Designing a minibinder against a bacterial Imm51 family immunity protein

Target sequence: MTKEEMNFEESIKPFELRDGSVCLDLVCSDYLHDVFNTRADEYFQGSGYDWNSLAKVFLKEKRPELSEKMTFDSEGDLFCVRSDDENALKAFIIDFKKACDNRTLILDLFSRAVDEFEI

Starting binder: SYREYKQLVFYKMRQYKRMKKLMMGMFEEELEEIKELLDELIERLFNGEIDEEFIELLEELIEKMKELKEKYEAAQ

A model of the two together, with the target as the first chain:
């Protein structure tokens, strides 16, 4: 693994890039727990389903051109986004991580997160 | 696990609230059936009752929500 690959992997922590997917293990991480708690009365708990809602509003408002390239494969304890387009997946996680680290931005985005009809 | 079932049921409650808002008074009987399933599932979660009947109720909830979504989309 090159120095540039190590720097990239570190820059997107706690997310992990795997072949074709970016994931966050929610059993071991409390990343943005406080953000999801701002809407706990709406049944947000920081699950993988809740992370999907946050990522979708981010995609809609900040990177709409990437939205159709991303497939969500999350579970309750796992946030996971998959794409056949590796460059799009990397672009997504770079910008999504930056948004997640920007307290004012991510709280504002999350305030507009809604759930779609996903069964 | 109990944690994963709770996370899924809570997510389904949010989806139900969204569906009810979007449907604007349509499908009231179907929405009521879904609400009753959600209320029962939440009560069982609170009591720690994750048994075969819980799973059957959860499967019924998911199917009814899928069917209602399809009816709504067809009416659009």

Nothing here has been measured: every structure and outcome is a computed prediction.

1. Binder F10, on helix 1, rests against target Y43 and Q45. True or false: compared with the parent (the best design so far), F10→M changes binding very little. Prediction: False; binding deteriorates. Methionine reaches the same residues, but a flexible chain probably covers this loop less well than a flat ring.

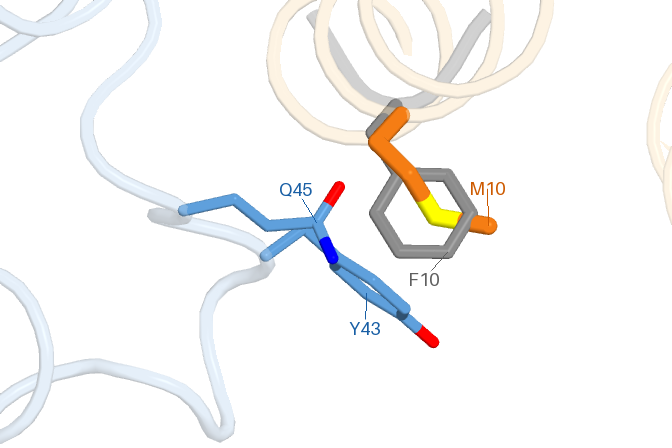
F10→M beside target Y43 and Q45, with the old side chain gray, the new one orange and target residues blue. The close-ups each come from a single predicted structure, whose polar contacts are dashed; the text counts only contacts that most of the models share.

2. Binder R14, on helix 1, lies against target E42, Y43, F44 and D115, hydrogen-bonds to the Y43 backbone, and forms salt bridges with D50 and D115. Which direction does affinity move with R14→L? Prediction: Sharply downward. No reliable bound arrangement emerges, plausibly because leucine offers this acidic site neither charge nor hydrogen bonds.

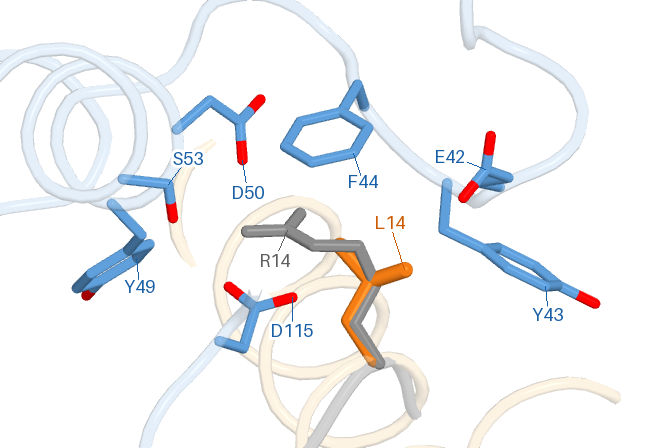
R14→L, overlaid on the parent's pose, near target Y43, D50 and D115.

3. Along binder helix 1, L8 touches target Y49, F10 touches Y43 and Q45, and M13 touches Y43. How would L8→N/F10→I/M13→G change the interaction? Prediction: It would weaken it greatly. The binder's placement becomes uncertain. Lost hydrophobic surface and a helix loosened by glycine could both contribute.

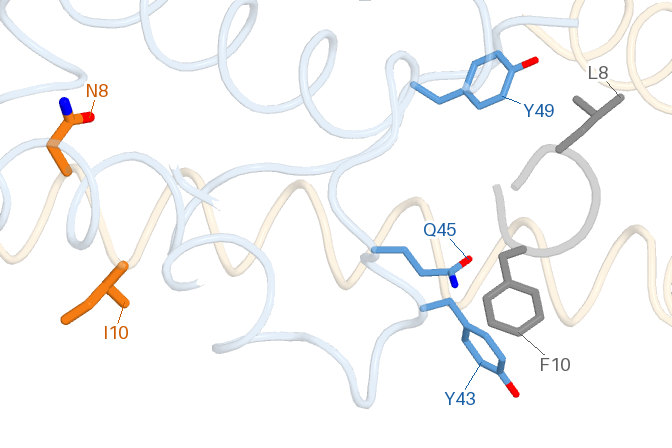
L8→N/F10→I, overlaid on the parent's pose, with target Y43, Q45 and Y49.

4. Binder L8 and F10 meet target Y49, Y43 and Q45, while L37 on helix 2 makes no lasting target contact. Weaker or stronger: the binder with L8→I/F10→L/L37→I? Prediction: Weaker. The model gives no dependable docking. Every replacement is hydrophobic, so shape may matter, though none can be blamed individually.

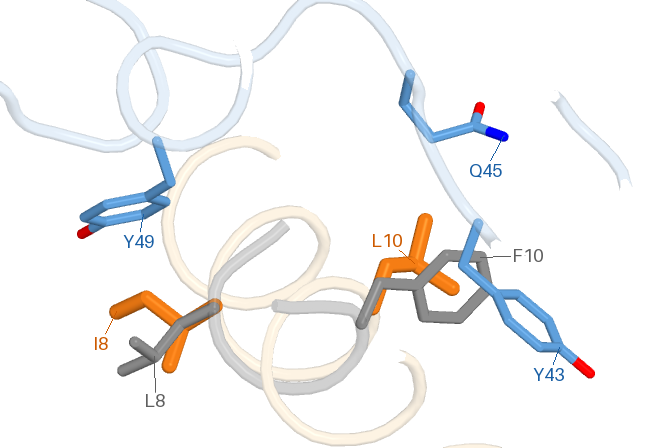
L8→I/F10→L with target Y43, Q45 and Y49.

5. Binder R14 bridges target D50 and D115, and K66 on helix 3 grazes target I119. Up, down or flat: how does R14→K/K66→L affect binding? Prediction: Down. L66 settles against I119 and K14 keeps the salt bridges, but the Y43 backbone hydrogen bond and the E42 and F44 contacts disappear. Arginine's broad tip may supply more than charge, although the replacement at 66 clouds the comparison.

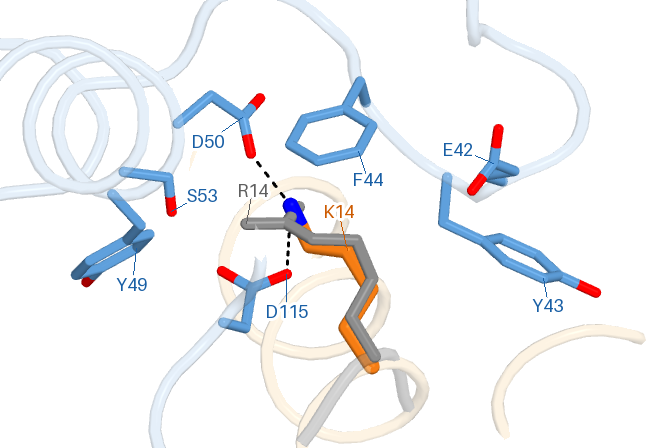
R14→K among target E42, Y43, F44, D50 and D115.

6. Binder E4, on helix 1, sits close to target E75 and D77, which share its negative charge. How does E4→R fare against the parent? Prediction: It fares better. R4 forms a salt bridge with D77, apparently turning repulsion into attraction. This variant becomes the parent.

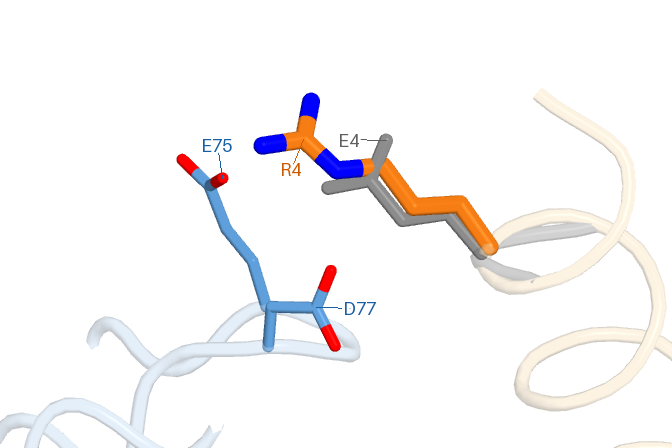
E4→R beside target E75 and D77.

7. Binder Q7, on helix 1, touches target S47 and G76 and hydrogen-bonds to D77 and the G76 backbone. True or false: Q7→Y changes binding very little. Prediction: True. Tyrosine spreads across Q45, S47, G76 and D77, and binder R4 now leans on D77. Added packing may just offset the lost hydrogen bonds. The parent keeps Q7.

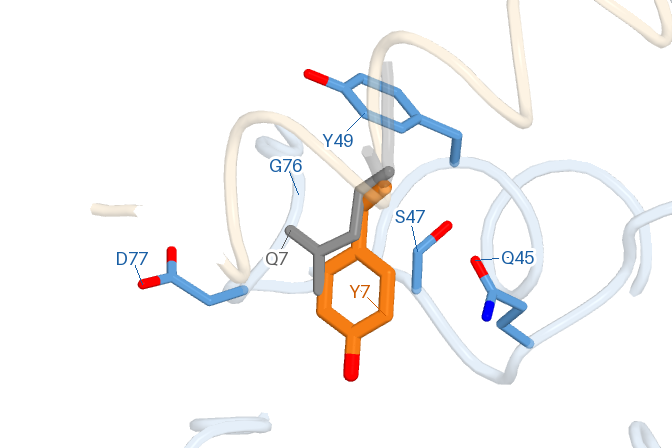
Q7→Y with target Q45, S47, G76 and D77.

8. Binder R14 pairs with target D50 and D115 and with the Y43 backbone. Which way does affinity move with R14→Q? Prediction: Steeply downward. The complex has no trustworthy geometry. Glutamine can donate hydrogen bonds, but is probably handicapped by its shorter reach and lack of charge.

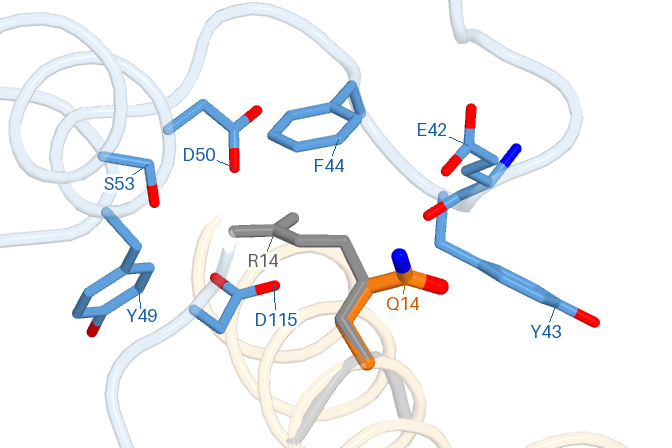
R14→Q, overlaid on the parent's pose, near target Y43, D50 and D115.

9. Binder F10 lies on target Y43 and Q45, and R18, also on helix 1, only brushes target D115. How would F10→Y/R18→I change the interaction? Prediction: It would weaken it considerably. With the binding mode unresolved, contacts offer no explanation. Isoleucine branches near the backbone and may fit poorly in this helix, but its effect is not isolated.

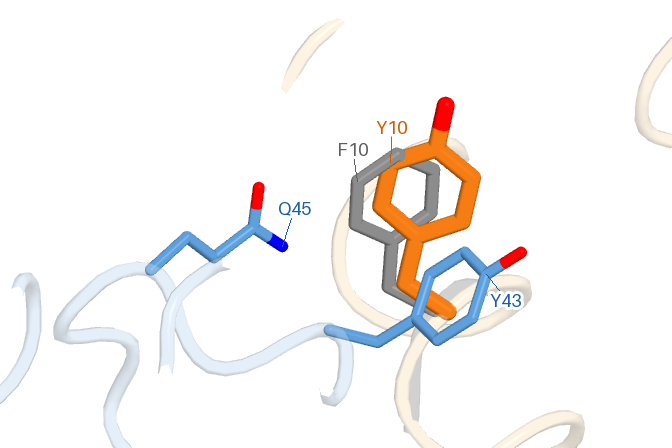
F10→Y, overlaid on the parent's pose, with target Y43 and Q45.

10. Binder L8 touches target Y49, R14 bridges D50 and D115, and Y72 on helix 3 meets F117. Weaker or stronger: the binder with L8→V/R14→Q/Y72→M? Prediction: Much weaker. No convincing complex forms. R14→Q alone brings a large predicted loss, so little can be learned about the other replacements.

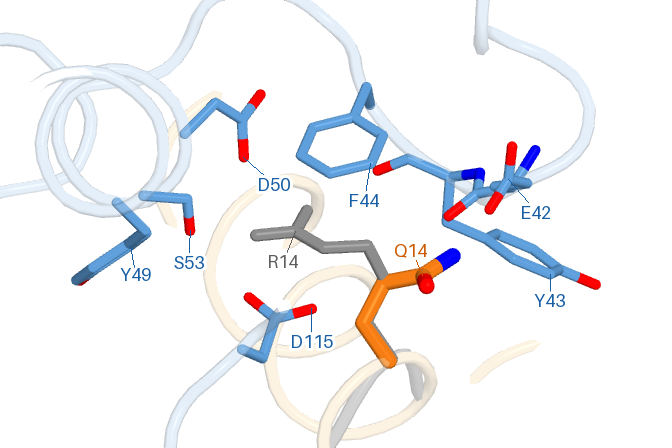
R14→Q, overlaid on the parent's pose, among target E42, Y43, F44, D50 and D115.

11. Binder F10 contacts target Y43 and Q45, R18 skims D115, and Y72 rests on F117. Up, down or flat: what does F10→Y/R18→L/Y72→W do to binding? Prediction: Up. Y10 and W72 keep their predecessors' partners, L18 lies along target D115, E116 and F117, and binder Q15 gains a hydrogen bond to the E116 backbone. Fuller coverage of the target's C-terminal loop is a likely reason, and Y10, also present in trial 9, is evidently tolerated here. All three replacements pass into the new parent.

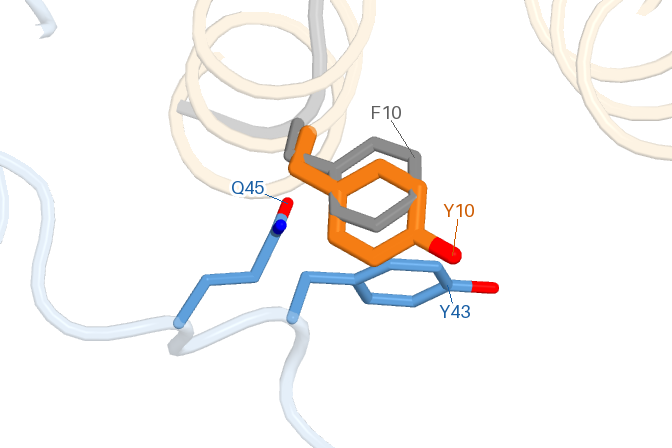
F10→Y against target Y43 and Q45.

12. Binder Q7 touches target S47 and hydrogen-bonds to G76 and D77, while E70 on helix 3 has no regular target partner. How does Q7→Y/E70→H fare against the parent? Prediction: It fares better, and becomes the parent. Y7 covers Q45, S47, G76 and D77, binder M65 reaches target I119, and H70 stays clear of the target. Meanwhile binder R3 loses its D77 salt bridge, K6 its Q45 contact, and R14 its Y43 backbone hydrogen bond. Q7→Y made little difference in trial 7, so the gain may reflect H70 or the changed parent; the contacts do not settle it.

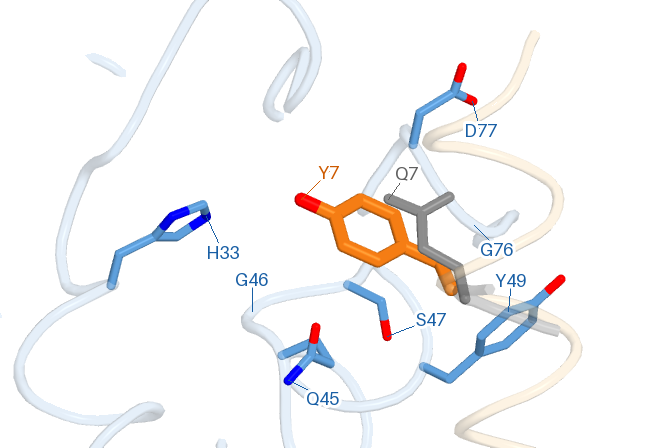
Q7→Y among target Q45, G46, S47, G76 and D77.

13. Binder Y7 spans target Q45, S47, G76 and D77, and Y10 meets Y43 and Q45. True or false: Y7→A/Y10→F changes binding very little. Prediction: False; binding deteriorates badly. The binder finds no well-defined position. Earlier parents dock with F10, which makes the small alanine the likelier cause.

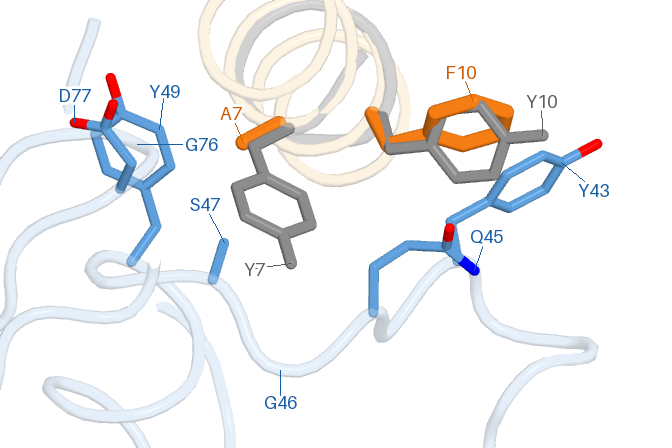
Y7→A/Y10→F, overlaid on the parent's pose, with target Y43, Q45, S47, G76 and D77.

14. Binder W72 sits against target F117. Which direction does affinity take with W72→Y? Prediction: Downward, by a lot. Tyrosine still touches F117, while binder R4 loses its packing against target D77. These changes hardly explain so large a drop, but tryptophan's broader ring may seat F117 better, suggesting that it contributed in trial 11.

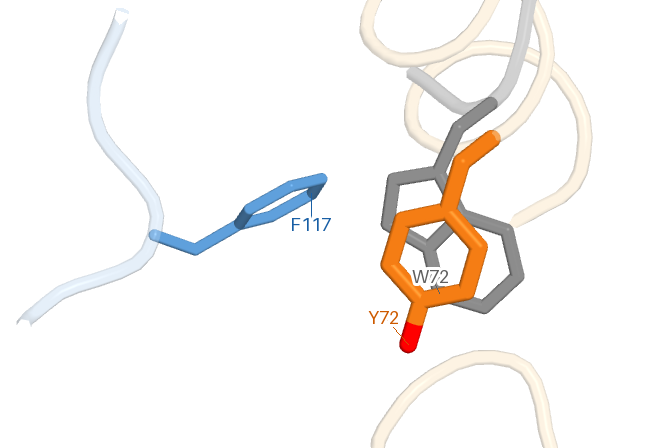
W72→Y beside target F117.

15. Binder Y7 covers target Q45, S47, G76 and D77. How would Y7→S change the interaction? Prediction: It would weaken it severely. The docking is no longer reliable. Serine retains a hydroxyl but seems too short to span loops that both glutamine and tyrosine reach.

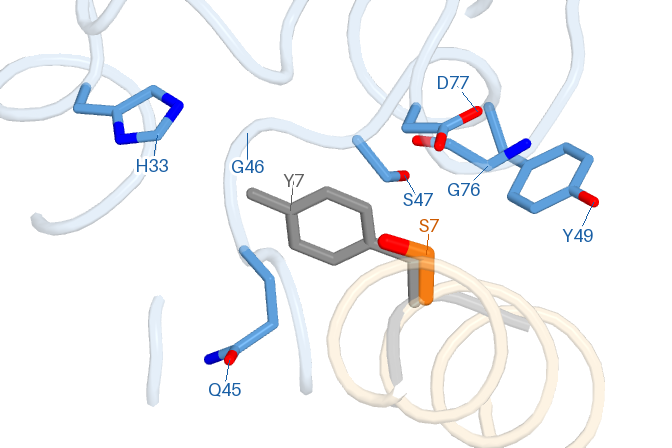
Y7→S, overlaid on the parent's pose, near target Q45, S47, G76 and D77.

16. On binder helix 1, R3 hydrogen-bonds to the backbone of target L26, and K12 just reaches target I119. Weaker or stronger: the binder with R3→Q/K12→R? Prediction: Far weaker. Q3 has no persistent target contact. R12 does lie against I119, binder R4 gains a D77 salt bridge, and R14 regains its Y43 backbone hydrogen bond and D115 packing. Losing R3's hydrogen bond and charge may outweigh these gains, though neither replacement is tested alone.

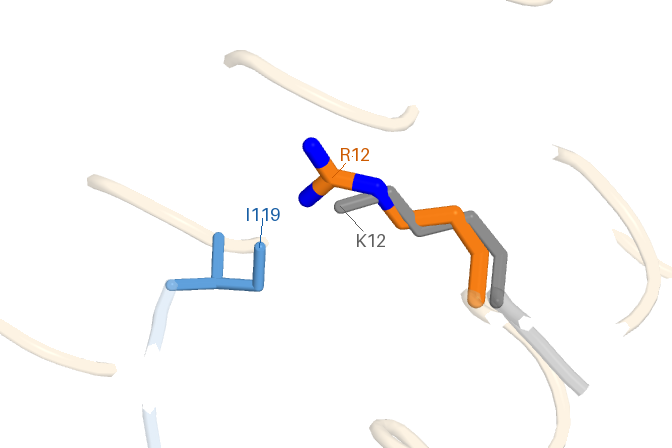
K12→R beside target I119.

17. Binder K12 is at the edge of target I119, while on helix 3 M65 touches I119 and K69 touches F117 and I119. Up, down or flat: how does K12→L/M65→T/K69→M affect binding? Prediction: Far down. No clear bound arrangement remains. Removing lysines near an acidic tail, or shortening residue 65, could be responsible.

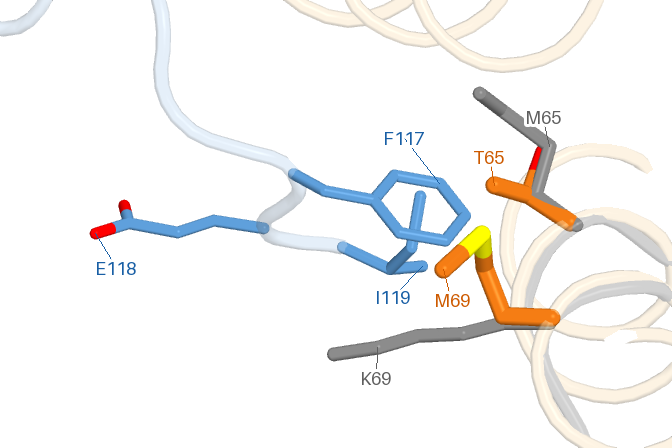
M65→T/K69→M, overlaid on the parent's pose, with target F117, E118 and I119.

The best design overall comes from trial 12 and carries E4→R/Q7→Y/F10→Y/R18→L/E70→H/Y72→W. Its interface is modelled with confidence, and its predicted binding is far better than that of the starting binder.

Final binder: SYRRYKYLVYYKMRQYKLMKKLMMGMFEEELEEIKELLDELIERLFNGEIDEEFIELLEELIEKMKELKHKWEAAQ

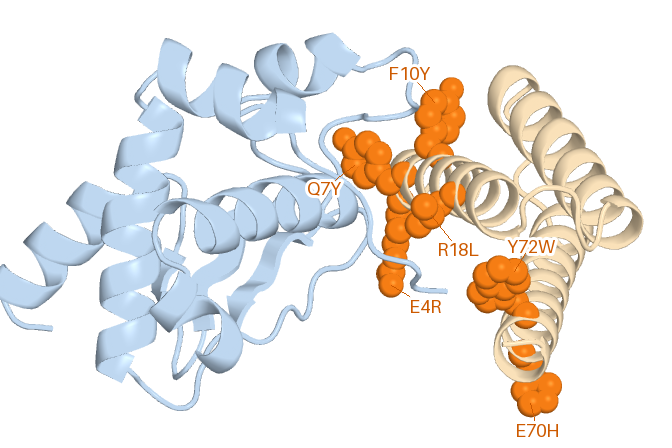
The final complex, with the target pale blue, the binder pale orange and side chains that differ from the start as orange spheres.

What does this target want from a binder? The predictions favor positive charge facing its acidic loops. Arginine at binder position 14 pairs with target D50 and D115, and arginine at 4 faces E75 and D77, bridging to E75 in the final model. Binder R3, bonded to the target's L26 backbone, also appears worth keeping.

They also favor broad packing along helix 1: a long side chain at binder position 7, tyrosine in the best design, and an aromatic ring at 10 against target Y43 and Q45. Binder L8 and Y11 meet target Y49, while M13 and K17 meet Y43. At the target's tail, F117 is surrounded by binder L18, M19, L22, K69 and W72, with tryptophan clearly preferred to tyrosine at 72. Binder M65 and K69 cover target I119, and Q15 hydrogen-bonds to the E118 backbone. Several of these positions are never varied alone, so their individual worth is uncertain.

The predictions argue against replacing binder R14, an acidic residue at 4, a small side chain at 7, methionine at 10 and a smaller ring at 72.